# A helical minibinder against the ATP synthase epsilon chain

How do you settle helices onto a surface that mixes oily side chains with charges? At this site, strands present hydrophobic groups and a glutamine, while neighboring loops carry a methionine and acidic residues. A binder has to cover the greasy parts without leaving polar groups stranded.

Our target is the ATP synthase epsilon chain from Bacillota: METFYLNVTEMDRIFFQGRCRQIQFTASDGMYGVMPHHENMVIAVYAGTLRIQKEDGQWLEGVTGAGFLQIIHNRALMIVDTVERPEDIDRQRAQEAYERAREQLRQKNSMIEYELNKANLARAMARLKMTSRYGERK

We start from this 63-residue minibinder: SDDDRDRRDRRAVRRLAAAVRREKDTNPRALLRRIFDLAKRVLSRGNVRLIRELIALFQYVMQ

The predicted pose of the binder on its target:
């Protein structure tokens, strides 16, 4: 099975580092997939779900904030504001973040504030969706 | 204009590269935040070459 090397980094913390079969992440127009031997590119990553199919075929999922992905010579580097594993997401805090982002978007926003609040909302929604799929903390 | 915006971005990258050379050993986390924030802005404007430079700076600080 063909693979490529992937590094997913949250600022100065490594989330994943190793070979993988594919990745799926949130781009401007929806979910975007990368397979081995993808052409060189740099693309924006939007707040949302990240899925990594590891070399052994098992999936690793996470929720990212905004960032970017660089592919050069069959090696990929993703750098994002934040990235969380499903089991690490606090559903109550995600709900509070969702409500805050909704409230902020109801208020007067500058262009920059609007984009930030939209990104915060998108991340909160992805966090809530992820906790619903993986069960709930007790 | 687009030309003015590109020149400002190039100057910002040069200033940040100089700061990295001076401060990498004393304040790497703040540099990473600055590099990341500039990279996001530059990417939204489509300058792939500048993004690659910023990513290289990011990786250098991460060493």
């Amino acid at each position: 099975m063909e693979t490529f090397y992937l590094n997913v980094t949250e600022m100065d913390r490594i989330f994943f580092q190793g070979r993988c079969r594919q990745i799926q992440f949130t781009a401007s127009d929806g979910m975007y997939g990368v397979m081995p031997h993808h052409e060189n590119m740099v693309i924006a990553v939007y707040a949302g779900t990240l899925r990594i199919q590891k070399e052994d075929g098992q999936w690793l999922e996470g929720v990212t904030g905004a960032g970017f992905l660089q592919i050069i010579h069959n090696r990929a580097l993703m750098i994002v504001d934040t990235v969380e594993r499903p089991e690490d997401i606090d559903r109550q805090r995600a709900q509070e973040a969702y409500e805050r982002a909704r409230e902020q978007l109801r208020q007067k926003n500058s262009m920059i504030e609007y984009e930030l609040n939209k990104a915060n909302l998108a991340r909160a929604m992805a966090r809530l969706k992820m906790t619903s799929r993986y069960g709930e903390r007790k | 204009s687009d030309d003015d915006r590109d020149r400002r971005d190039r100057r910002a990258v040069r200033r940040l590269a100089a700061a990295v050379r001076r401060e990498k050993d004393t304040n790497p986390r703040a540099l990473l935040r600055r590099i990341f924030d500039l990279a996001k802005r530059v990417l939204s404007r489509g300058n792939v070459r500048l993004i690659r430079e910023l990513i290289a700076l990011f990786q250098y600080v991460m060493q």

Every structure and every change in binding here is computed from predicted interfaces, and none is measured. At each step we mutate the parent sequence, meaning the best design so far, and compare the two.

## Around the methionine loop

We begin with R33Q/F58Y. The binder's Arg33 grazes the target's Met11 and Asp81, while its Phe58 rests on Met11 and Ile79. The modelled interface deteriorates. Gln33 packs against Met11, and Tyr58 keeps the old contacts and adds a hydrogen bond to the Met11 backbone. Burying a hydroxyl may cost more than that bond repays, but the contacts alone don't explain the loss.

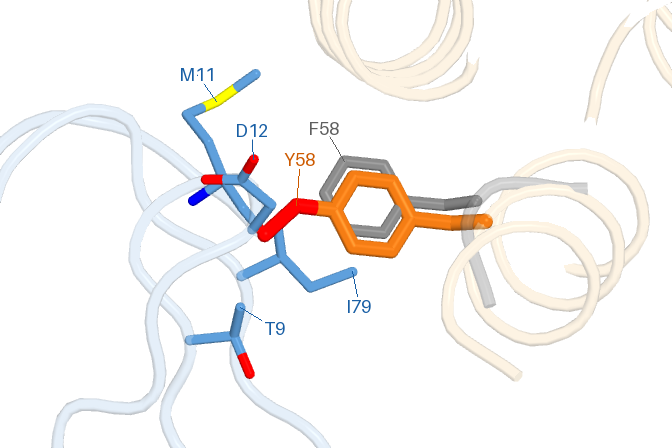
F58Y beside target Thr9, Met11, Asp12 and Ile79, with the old side chain gray, the new one orange and target residues blue. Only one of the repeated predictions is pictured each time, with dashes for its possible hydrogen bonds; the text counts only contacts that most of the models share.

Next, F58S/Q59N changes that same phenylalanine and the binder's Gln59, which lies against target Leu77. Here the modelled interface deteriorates sharply, and no reliable pose emerges. Both replacements are shorter, and serine probably leaves the hydrophobic patch uncovered.

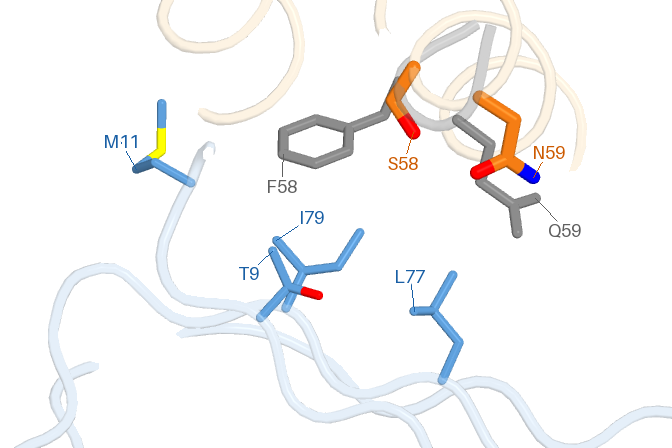
F58S/Q59N overlaid on the parent's pose, near target Met11, Leu77 and Ile79.

## Across the strands

Now take D25P/A30R/A39V/I51L. In the binder, Asp25 and Ala30 have no steady target contact, Ala39 touches target Phe68, and Ile51 touches target Val42. We get a large deterioration of the modelled interface, with the binder's placement uncertain. Valine could crowd Phe68, or proline could disturb the end of helix 1; we cannot separate the effects.

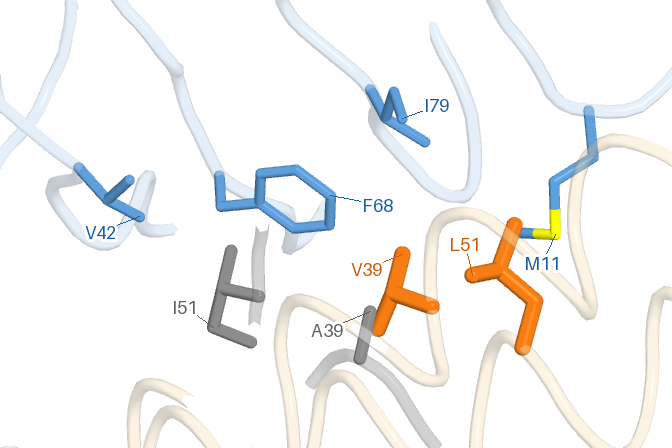
A39V/I51L with target Met11, Val42, Phe68 and Ile79.

## Helix 2 and the acidic loops

R29K/L32G alters the binder residues lying against target Asp12, where Arg29 also forms a salt bridge. The modelled interface deteriorates, leaving no dependable pose. Lysine preserves the charge, but glycine removes a side chain and tends to loosen helices, which may matter here.

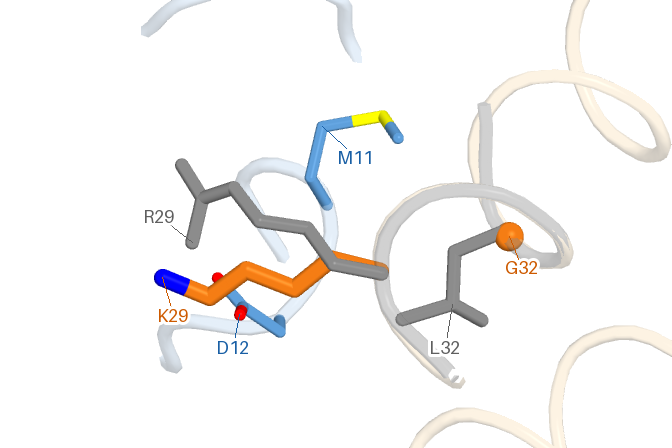
R29K/L32G overlaid on the parent's pose, beside target Met11 and Asp12.

With F36I/Q59R we reach the binder's Phe36, which spans target Met11, Gly67, Phe68, Ile79, Val80 and Asp81; Gln59 sits on Leu77. The deterioration in the modelled interface is severe, and the binder finds no convincing position. Branched isoleucine is unlikely to cover what a flat ring covers, though the arginine may contribute.

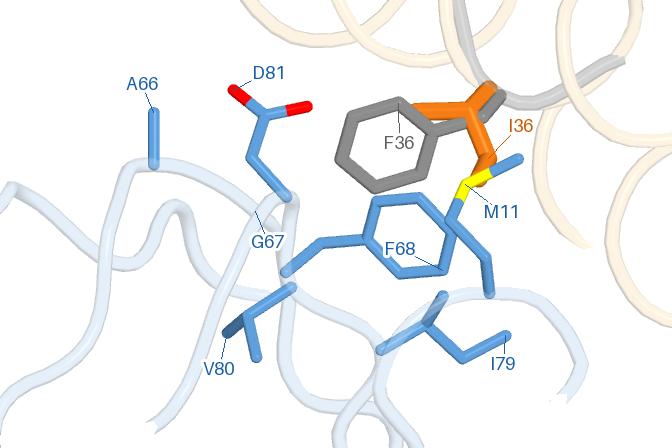
F36I overlaid on the parent's pose, among target Met11, Gly67, Phe68, Ile79 and Asp81.

## Both helices over Phe68

Consider F36W/A39S/R52F/I55T. Besides the central Phe36, it changes the binder's Ala39 on target Phe68, Arg52 brushing Val42 and Gln70, and Ile55 on Phe68 and Gln70. The modelled interface deteriorates greatly, with no trustworthy pose to inspect. Tryptophan may be too bulky, but any of these mutations could be responsible.

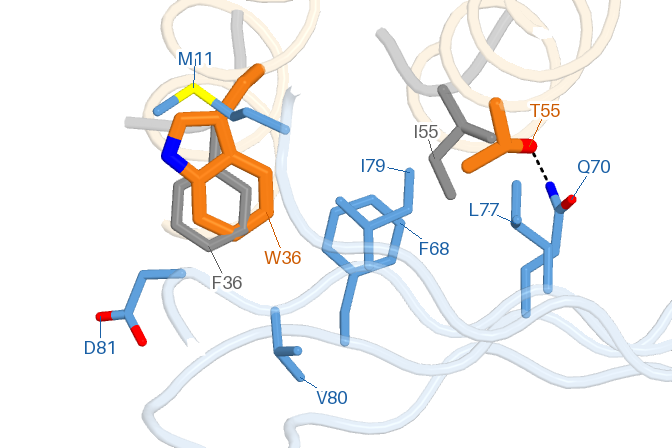
F36W/I55T with target Met11, Phe68, Gln70 and Ile79.

## Along helix 3

In L43A/F58G/Q59N/M62H, the outgoing Leu43 touches target Ala44, Phe58 covers Met11 and Ile79, Gln59 meets Leu77, and Met62 meets Asp12. The modelled interface deteriorates and the pose is unresolved. Trimming so many side chains plausibly removes too much packing.

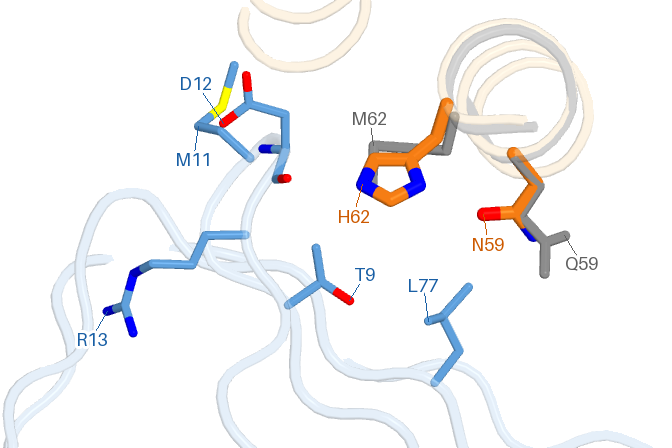
Q59N/M62H overlaid on the parent's pose, near target Thr9, Asp12, Arg13 and Leu77.

R29Y/F58I replaces the arginine paired with target Asp12 and the ring over Met11 and Ile79. This time the modelled interface deteriorates steeply, again without a credible pose. Tyrosine cannot form the salt bridge, and isoleucine, although hydrophobic, may have the wrong shape for the patch.

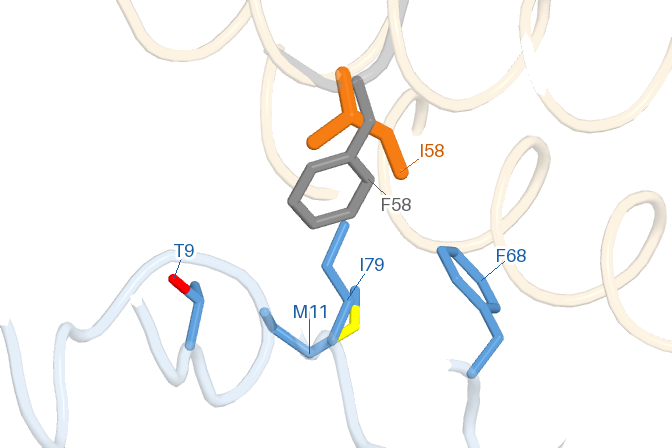
F58I overlaid on the parent's pose, with target Thr9, Met11, Phe68 and Ile79.

Then comes L31V/I55T. The binder's Leu31 has no steady target contact, and Ile55 lies on target Phe68 and Gln70. The modelled interface improves, so this becomes the parent sequence. Thr55 keeps those neighbors, adds Leu77 and hydrogen-bonds to Gln70, while the binder's Arg52 now reaches Ile72. Threonine's methyl and hydroxyl seem suited to this mixed surface, although Val31, still without steady contact, could help indirectly.

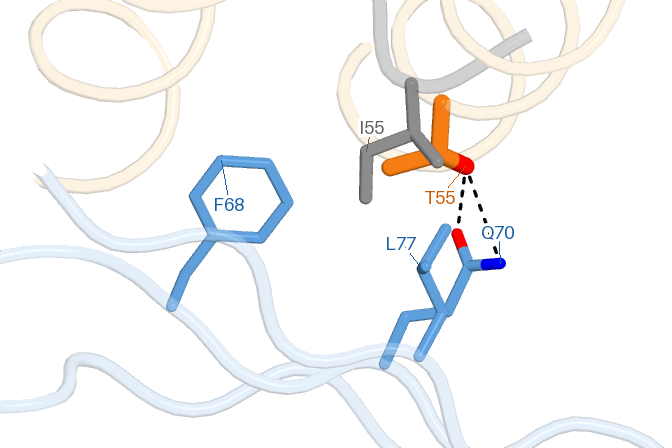
I55T beside target Phe68, Gln70 and Leu77.

## The flanks of the site

L32K/R52F changes Leu32, against target Asp12, and Arg52, against target Ile72. Here the modelled interface improves, and we carry both mutations forward. Lys32 packs on Met11 and hydrogen-bonds to its backbone, Phe52 spreads over Val42, Gln70 and Ile72, and the binder's Met62 leaves Asp12. The likely logic is a polar tip by the loop and a ring on the strands. Since R52F and I55T were both in the earlier F36W variant, its trouble probably came from the accompanying mutations.

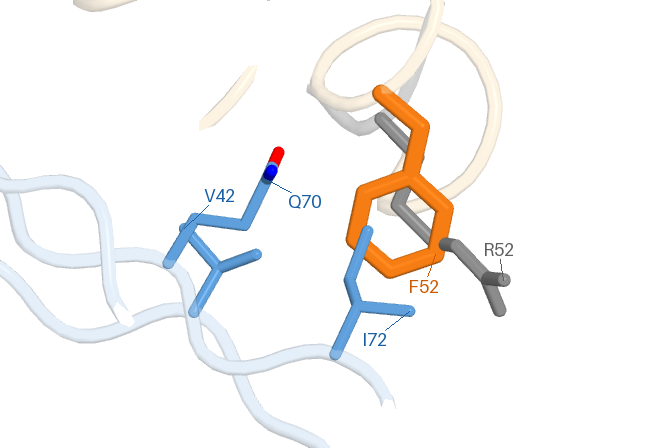
R52F with target Val42, Gln70 and Ile72.

## The center and its rim

Now N27H/F36Y/K40L/F52Y. The binder's Asn27 has no steady target contact, and Phe36 fills the center around target Met11 and Gly67. Lys40, initially paired with Asp81, by now only skims Ala66 and Phe68, while Phe52 covers Val42, Gln70 and Ile72. The result is an improvement in the modelled interface, and a new parent sequence.

Tyr36 gives up Phe68 and Ile79 but touches Ala66 and hydrogen-bonds to its backbone. Leu40 settles on Gly67, Tyr52 keeps the same neighbors, His27 makes no steady contact, and Arg29 gains Met11. The new hydrogen bond and the leucine's packing are plausible contributors, though neither is tested alone.

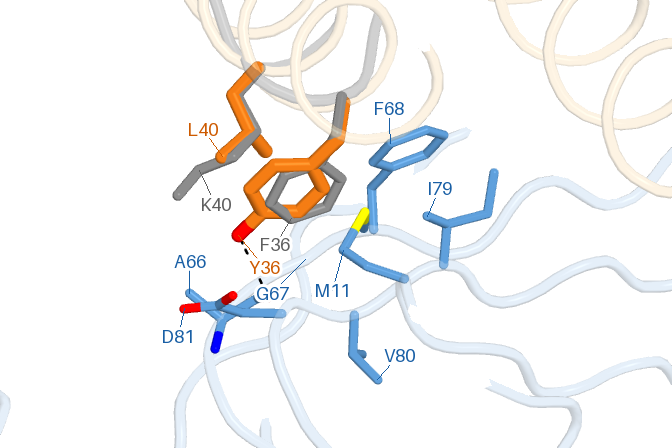
F36Y/K40L with target Met11, Ala66, Gly67, Phe68 and Asp81.

R29K/Y36M/L43W/T55I changes Arg29 on target Met11 and Asp12, Tyr36 bonded to Ala66, Leu43 on Ala44, and Thr55 bonded to Gln70. The modelled interface deteriorates. Lys29 retains the salt bridge and Trp43 reaches Ile43, Ala44 and Phe68, but Met36 and Ile55 cannot make the old hydrogen bonds. The binder's Arg33 also loses a salt bridge it had acquired with Asp81. Extra bulk apparently does not replace those polar links.

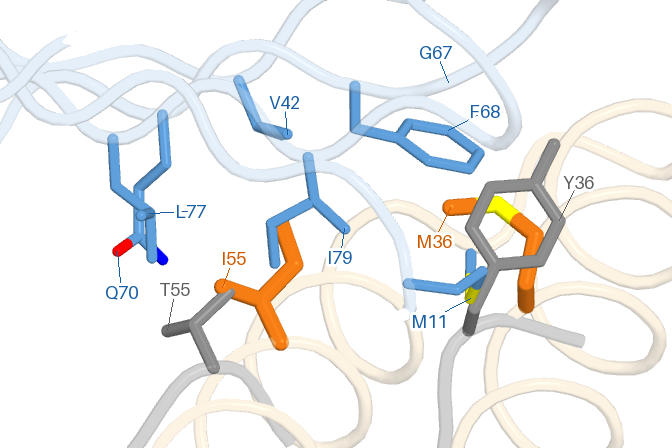
Y36M/T55I with target Met11, Gly67, Phe68, Gln70 and Ile79.

In L40K/I51M, the outgoing leucine touches target Gly67 and the isoleucine touches Val42 and Phe68. We see the modelled interface deteriorate. Met51 keeps the same partners, but Lys40 hardly reaches Asp81, and the binder's Tyr36 shifts from Ala66 toward Phe68 and Ile79. Losing the leucine's packing may unsettle the center, though flexible methionine could share the blame.

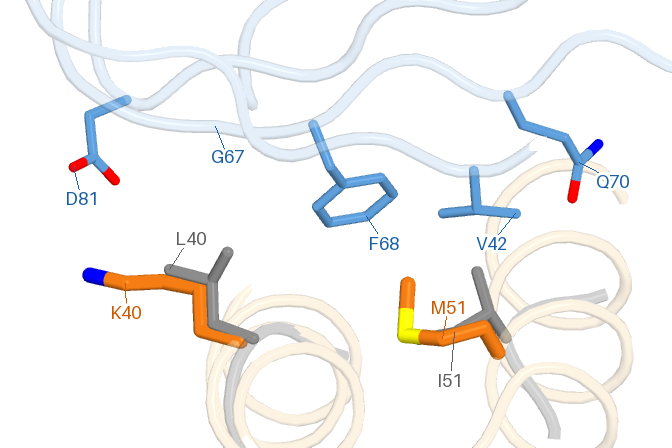
L40K/I51M with target Val42, Gly67, Phe68 and Asp81.

## From Asp12 to Gln70

R29G/Y52F/T55I/F58Y replaces Arg29 at target Asp12, Tyr52 over Val42 and Ile72, Thr55 at Gln70, and Phe58 on Thr9, Met11 and Ile79. The modelled interface suffers a large deterioration, and no pose is well supported. Removing both the salt bridge and the threonine hydroxyl is a likely cause.

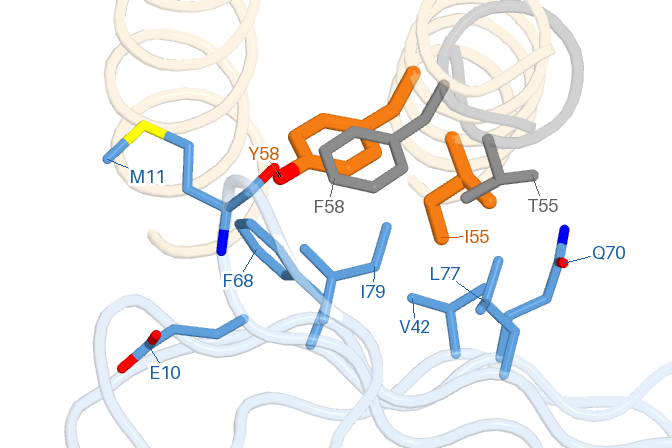
T55I/F58Y with target Met11, Phe68, Gln70 and Ile79.

Take K32R/L43A, where Lys32 bonds to the target's Met11 backbone and Leu43 touches Ala44. The modelled interface deteriorates substantially. Yet Arg32 keeps the hydrogen bond and even adds a salt bridge to Asp12. Meanwhile Ala43 has no steady contact, Tyr52 leaves Val42, and Arg33 loses its Asp81 bridge. Perhaps the leucine braces this edge, or the arginine displaces its neighbors.

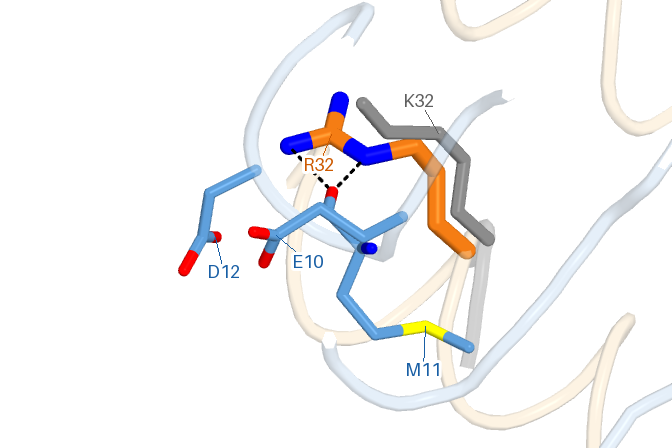
K32R beside target Glu10, Met11 and Asp12.

R33W/L40H changes Arg33, which lies on target Met11 and pairs with Asp81, and Leu40 on Gly67. The modelled interface deteriorates. Trp33 and His40 touch the same residues, but tryptophan offers Asp81 no charge, and Arg29 loses its packing on Met11 and Asp12. The missing salt bridge may matter, as may histidine's greater polarity.

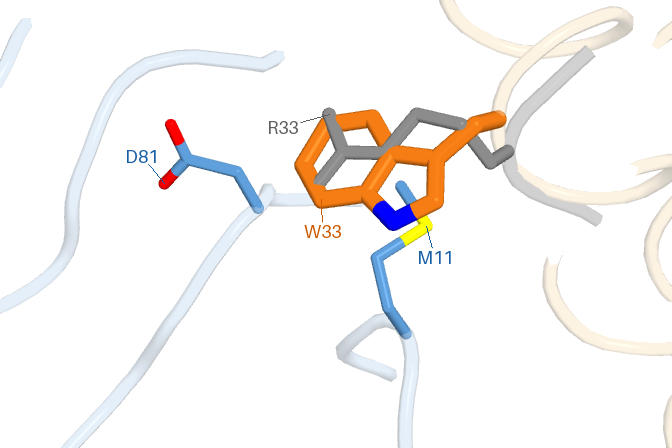
R33W beside target Met11 and Asp81.

## What this surface asks for

The best design carries N27H/L31V/L32K/F36Y/K40L/R52Y/I55T, and its modelled interface is confidently placed and greatly improved over the start.

Its sequence is: SDDDRDRRDRRAVRRLAAAVRREKDTHPRAVKRRIYDLALRVLSRGNVRLIYELTALFQYVMQ

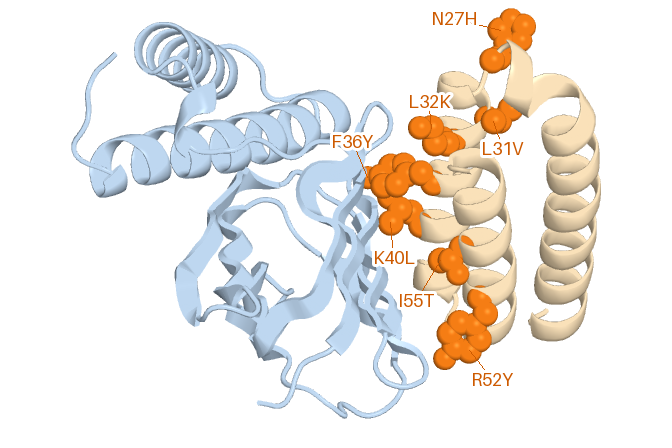
The final complex, with the target pale blue, the binder pale orange and side chains that differ from the start as orange spheres.

Because mutations always came in groups, advice on single positions is inference. On the binder's helix 2, the predictions favor Arg29 and Arg33 facing target Asp12 and Asp81, with Lys32 bonding to the Met11 backbone. They favor a central Tyr36 whose hydroxyl reaches the Ala66 backbone, a small Ala39 against Phe68, and leucines at 40 and 43 over Gly67 and Ala44.

On helix 3, they favor Ile51 on Val42 and Phe68, an aromatic ring at 52 over Val42 and Ile72, and Thr55 bonding to Gln70. Phe58 covers Met11 and Ile79, with Gln59 beside it on Leu77.

The predictions argue against replacing Phe58, shrinking Leu43, removing the arginines' charges, or putting isoleucine, methionine or tryptophan at 36. Above all, they favor hydrophobic cover that fits, with polar groups placed where the target offers a partner.